Side-chain substitutions in a minibinder against an antitoxin Xre/MbcA/ParS-like toxin-binding domain-containing protein

Target sequence: MVTMETAVHSKAKAGAGLKAAVAILDKWGTTGEQGAAILRVSRSTYARAKRRDPDWEVSLDTDQLTRISLVLNIHSALRVIFDNPENLYGFMQMENHNDFFNGRTPLDVIAQGDIVSLYETFRRIDALRGARW

Starting binder, 71 residues: SLKYLTPEEFLAKYVSMSDEDFEEFHNAIKASWGKSEEERKAILAEFKAKFPDAPDIVYEIVEIMGEDPNQ

Folding the sequences together gives this model.
Amino acid sequence: MVTMETAVHSKAKAGAGLKAAVAILDKWGTTGEQGAAILRVSRSTYARAKRRDPDWEVSLDTDQLTRISLVLNIHSALRVIFDNPENLYGFMQMENHNDFFNGRTPLDVIAQGDIVSLYETFRRIDALRGARW
Amino acid sequence: SLKYLTPEEFLAKYVSMSDEDFEEFHNAIKASWGKSEEERKAILAEFKAKFPDAPDIVYEIVEIMGEDPNQ
């Protein structure tokens, strides 16, 4: 499935995906240290993703791409749930007393940096789309 | 309706974007920088009309990256 040509295109598209994920994380109030942990990238890579460099290419492994995808899908779910930008971007900073979050904010949970925490957070937020709509 | 891609589906669709489609995707983002919300919505609508089969998350990326033009 993966070819040399696909790998080259993936680097450019990986860069765009990373920039999008970082932009979302910043709107959630994520620190650079937290964001680097969430995406499993270096602090310098996280900072570089914010630059106006549209042609930036970056090499990311499958785990990092999955993390980017999960951040984007969490945001997509939140946009279905909330109309107001304050609630849309603020939800991740609100204490959540669901059994999984146990009084922590969703941002604090994903900032732990393990993939299970990120995936389970996505699942719980995605489930709200069905309950709310 | 529910507009969700699994991580695997997202990678397959996003990574497989043609070079031409990727150029248009990038151009929509760059065109949005510095524009009003109304103008950005018009740019996104033009992109959607050009790529009506793109996954919704691709449209979300265009919108989000177009809102935050400064580094």

The site on this antitoxin-like protein is mostly helical. The binder's first two helices meet target H9, S10 and K13, and its first helix also reaches target L65, S69 and L70. Its fourth helix lies across a nonpolar patch formed by target A20, I24 and L72, bordered by the positively charged K19, K27 and R79. A target loop carrying R52 and P54 completes the site.

All structures and binding outcomes described here are computed predictions, not measurements. Each round is compared with the baseline, the best design so far, which at first is the starting binder.

Round 1 tries K30Q/E60R, which is predicted to be harmful. In the baseline, binder K30 rests on target P54, and binder E60 forms a salt bridge with target R79. The variant cannot be placed reliably, so its contacts are unknown. An arginine facing R79 would plausibly turn attraction into repulsion, but that effect cannot be separated from the change at position 30.

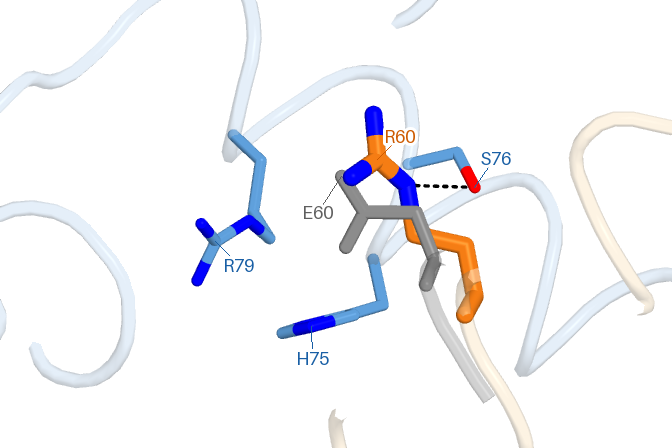
E60R is shown with target H75, S76 and R79, with the old side chain gray, the new one orange and the target's residues blue. In every panel, a dashed line is a polar contact in that particular model; the discussion ignores those that don't recur across predictions.

In round 2, E60V/M65L is predicted to be helpful and becomes the baseline. Binder V60 gives up the salt bridge and only grazes target L72, H75, S76 and R79. Binder L65 keeps methionine's contacts with target K19 and A20 and adds A16. Nearby, binder I61 gains target A16 and binder I64 gains target A20, although the first helix loses some contacts. Better packing over these alanines may outweigh the lost charge pair, but neither substitution can be credited alone.

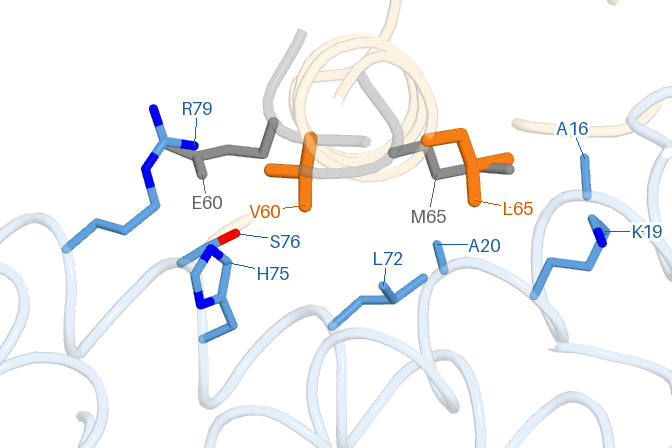
M65L and E60V are shown with target A16, K19, A20, L72 and R79.

W33K/L65M, in round 3, is predicted to be harmful and is set aside. Binder W33 lies against target R52 and P54, whereas lysine finds no lasting contact. Methionine at binder position 65 touches target R52 but lets go of A16. The cost could come from losing the broad indole ring, leucine's fit over the alanines, or both.

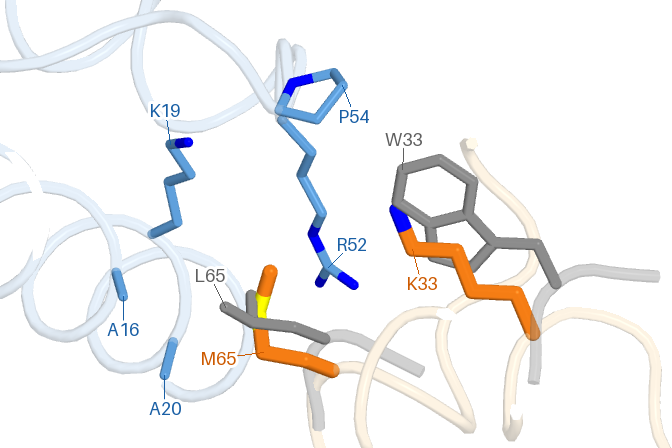
L65M and W33K are shown with target A16, K19, A20, R52 and P54.

Round 4 makes D56N, predicted to be harmless but no improvement, so the baseline stands. Binder D56 has no steady partner on the target, while asparagine forms a hydrogen bond to target S76. Binder W33 and D68 both lose contact with target R52, which may offset the new bond.

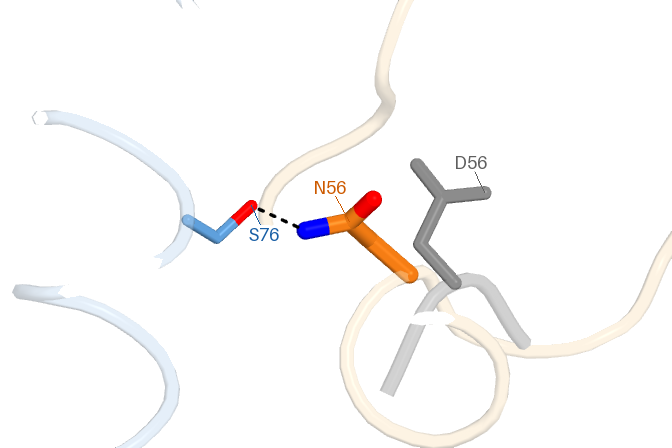
D56N is shown with target S76.

For round 5, I61L is predicted to be very harmful and is dropped. Binder I61 sits in the nonpolar patch against target A16, A20 and L72, and the leucine variant yields no dependable model of the complex. The two side chains are equal in size but branch at different carbons, suggesting that this position needs a particular shape as well as hydrophobicity.

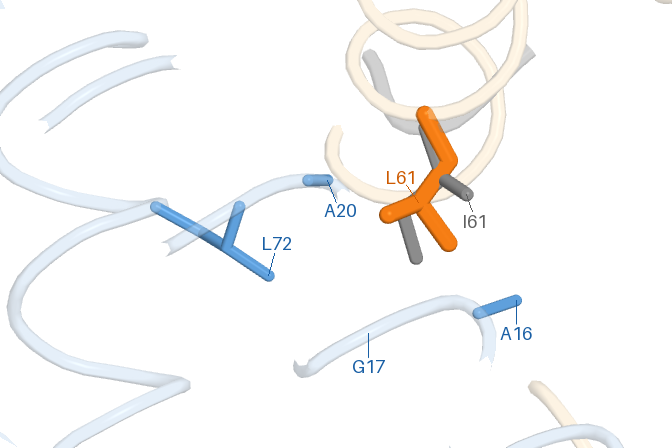
I61L is shown with target A16, G17, A20 and L72.

In round 6, L65F is predicted to be very harmful. Binder L65 fits against target A16, K19 and A20, but with phenylalanine the binding arrangement becomes uncertain. Alanines let a neighboring helix approach closely, and a rigid aromatic ring probably needs more room than remains. Leucine stays.

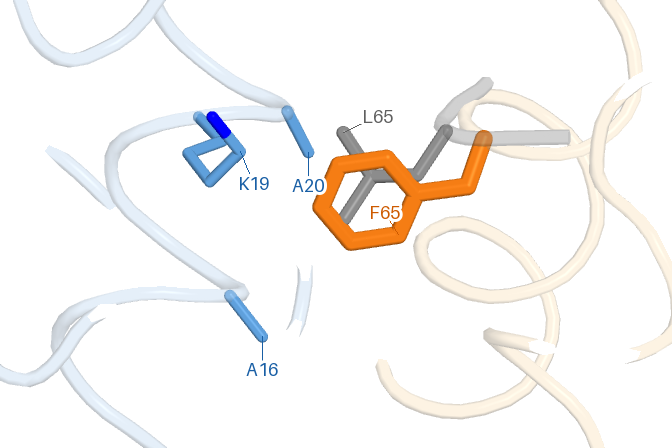
L65F is shown with target A16, K19 and A20.

Round 7 combines I57W/L65D, a pair predicted to be harmful and not kept. Binder residue 57 trades target S69 for A16 while retaining L72. Binder D65 abandons target A16, K19 and A20 for a salt bridge with R52. The whole binder shifts, gaining contacts along its first helix while its I61 loses target L72 and its I64 loses target A20. The new salt bridge apparently fails to repay the disturbed packing, though either substitution could drive the shift.

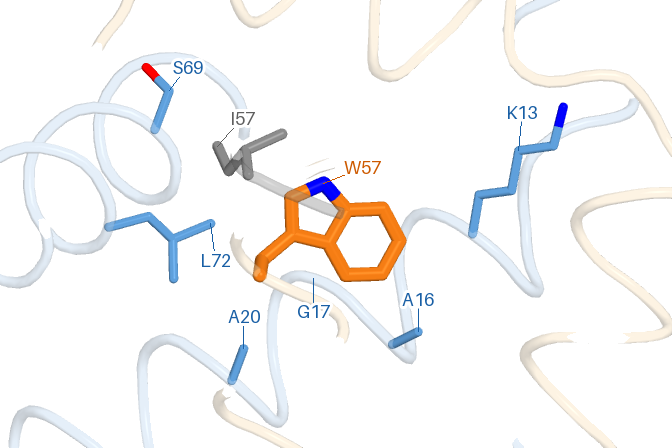
I57W is shown with target K13, A16, G17, A20, S69 and L72.

V15M, in round 8, is predicted to be very helpful and joins the baseline. Binder V15, in the first helix, holds target K13 only through a backbone hydrogen bond. Methionine preserves that bond and also packs against target S10 and K13. Its longer, flexible side chain probably spans a gap that valine cannot, and lysine's hydrocarbon stem makes a suitable partner. Further along the helix, binder P7 exchanges target T66 for S69, L70 and N73.

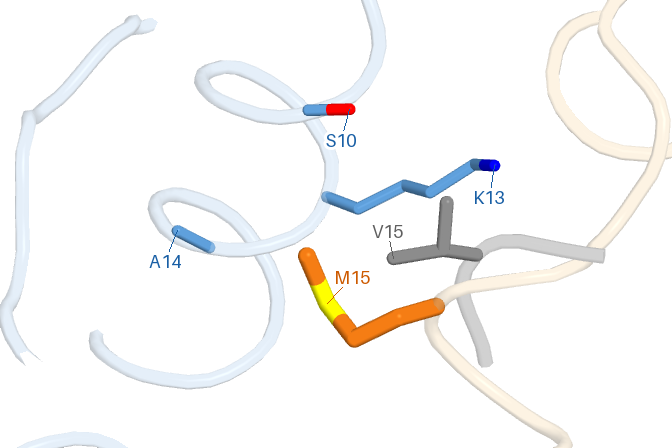
V15M is shown with target S10, K13 and A14.

Round 9 tests E67V/D68H, which is predicted to be harmless, leaving the baseline unchanged. Binder E67 and D68 form salt bridges with target K27 and R52, respectively. Valine makes no stable contact, and histidine only brushes R52. Such charge pairs may contribute little because water competes for them at the edge of an interface.

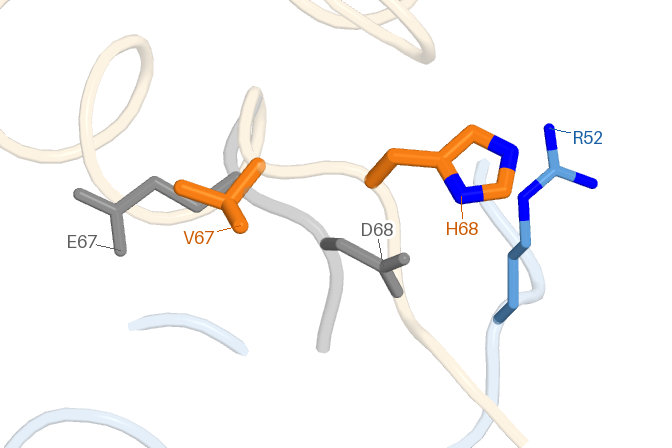
D68H and E67V are shown with target R52, with the old binder laid onto the new pose.

In round 10, L11M/E67F is predicted to be harmful and is discarded. Binder M11 keeps leucine's contact with target L65 and extends to I68 and S69. Binder F67 loses the salt bridge to target K27 and finds no replacement. That bridge is dispensable in round 9, so a poorly fitting methionine or an exposed phenylalanine may be responsible. The contacts do not settle which.

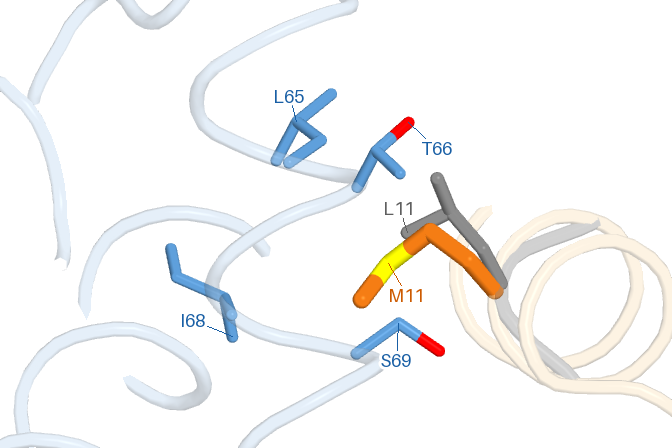
L11M is shown with target L65, T66, I68 and S69.

F25M is predicted to be neutral in round 11 and is not carried forward. Binder F25, in the second helix, leans on target A16, which methionine scarcely reaches. The ring's contact therefore seems to add little.

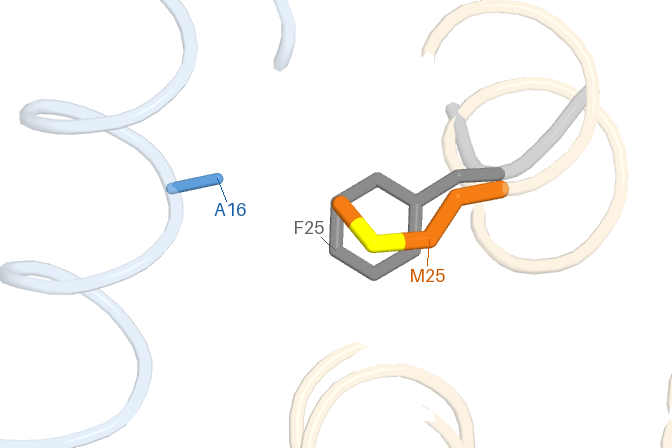
F25M is shown with target A16.

Round 12 introduces F10Q, which is predicted to be helpful and enters the baseline. Binder F10 packs against target L72, whereas glutamine forms a hydrogen bond to the adjacent N73. Binder P7 and E8 also gain contact with target Y119, although binder Y4, Y14 and H26 each lose an interaction. An amide can both donate and accept hydrogen bonds, so it suits an asparagine partner. The benefit may come from that pairing together with a reseating of the first helix.

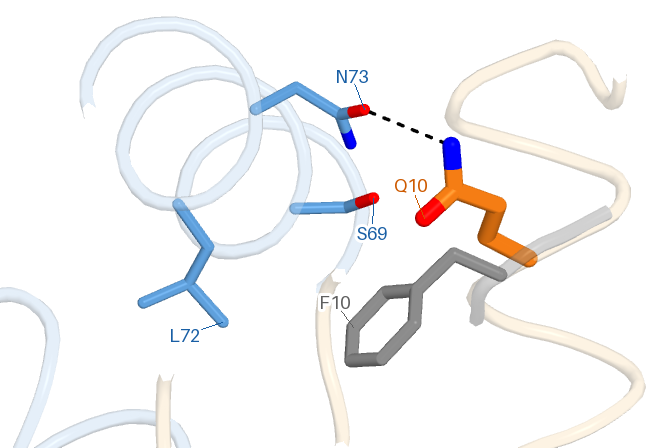
F10Q is shown with target S69, L72 and N73.

In round 13, N70D is predicted to be harmless, and the baseline holds. Binder N70, near the chain's end, rests on target R52, while aspartate makes only glancing contact. No salt bridge appears despite the opposite charges, perhaps because this tail is mobile.

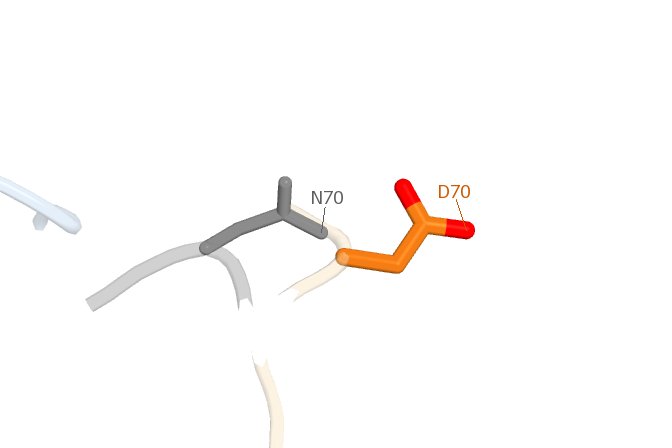
N70D is shown with the old binder laid onto the new pose and no target residue close enough to draw.

P7H, in round 14, is predicted to make little difference and is not adopted. Histidine keeps proline's backbone hydrogen bond to target S69 and its packing with L70 and Y119, but loses N73 and F122. Binder E8 releases target Y119, while binder H26 gains target P54 and D55. These gains and losses may roughly cancel.

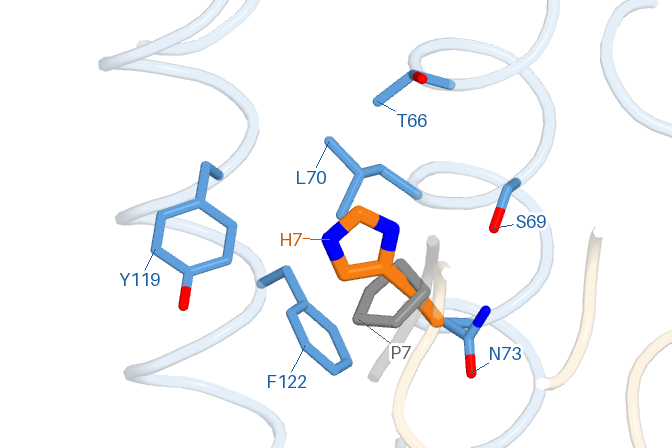
P7H is shown with target T66, S69, L70, N73, Y119 and F122.

Round 15 makes D19P, predicted to be harmless without displacing the baseline. Binder D19, in the second helix, forms a hydrogen bond to target H9 but sits near the like charge of target E5. Proline packs against both. Removing a repulsion and a hydrogen bond together appears to be an even trade.

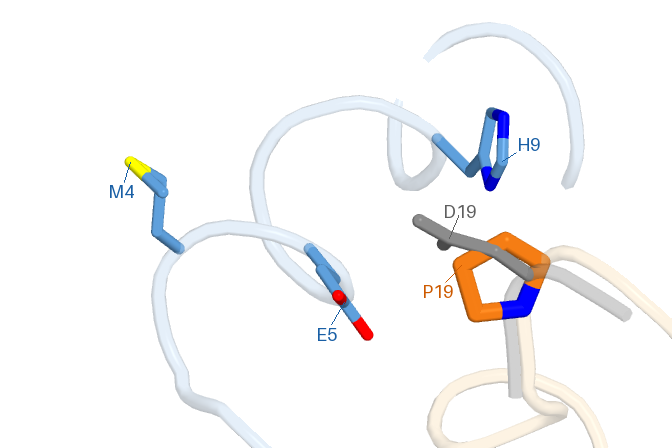
D19P is shown with target M4, E5 and H9.

For round 16, D19L/I57M is predicted to be neutral, and neither substitution is retained. Binder L19 replaces the hydrogen bond to target H9 with a backbone bond to E5 and packs against both. Binder M57 keeps target L72 and adds S69, while binder P7 loses target N73. Added contacts need not translate into better predicted binding.

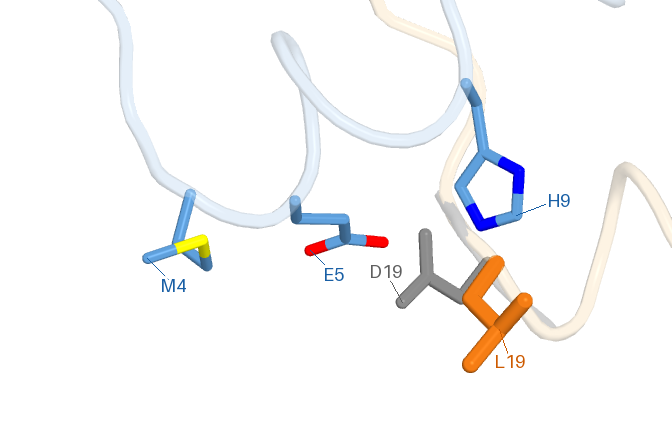
D19L is shown with target M4, E5 and H9.

In round 17, F22D is predicted to be harmless, with no gain over the baseline. The ring of binder F22 covers target H9, A12 and K13, whereas aspartate forms a salt bridge with K13. Binder M15 loses its backbone bond to that lysine, and binder D19 its packing with target H9. The charge pair may compensate, since lysine offers both a nonpolar stem and a charged tip.

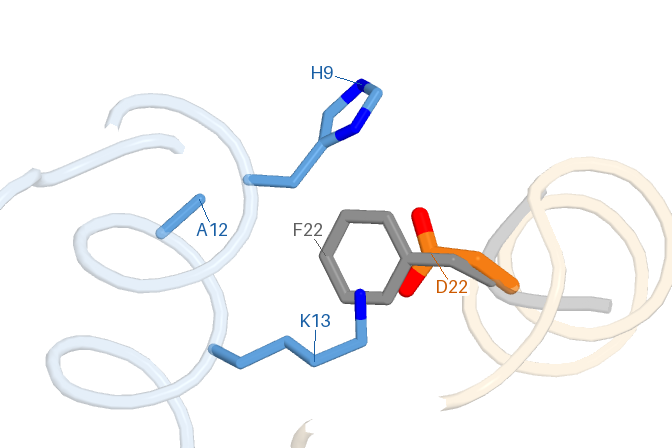
F22D is shown with target H9, A12 and K13.

The best design overall is the baseline from round 12, which carries F10Q/V15M/E60V/M65L and is predicted to be far better than the starting binder.

Its sequence: SLKYLTPEEQLAKYMSMSDEDFEEFHNAIKASWGKSEEERKAILAEFKAKFPDAPDIVYVIVEILGEDPNQ

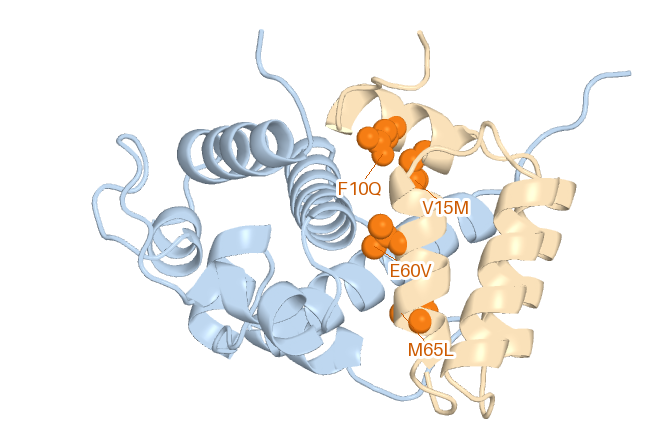
The final complex is shown with the target pale blue, the binder pale orange and the side chains that differ from the start as orange spheres.

The predictions favor a binder that covers target A16, A20 and L72 with closely fitting aliphatic side chains. In the binder's fourth helix, this means isoleucine at 61 and leucine at 65, accompanied by V60 and supported by I57 and I64. In its first helix, they favor methionine at 15, reaching target S10 and K13, and glutamine at 10, bonding to target N73. Binder positions 7, 19, 22, 25, 56 and 70 tolerate the alternatives tried, and the salt bridges from 67 and 68 appear optional.

The clearest binder substitutions to avoid are I61L and L65F, each predicted to be very harmful alone. Evidence from paired substitutions is less certain, but argues against K30Q/E60R, W33K/L65M, I57W/L65D and L11M/E67F. Above all, the predictions favor preserving the close fit over the target's alanines, without added bulk or charge.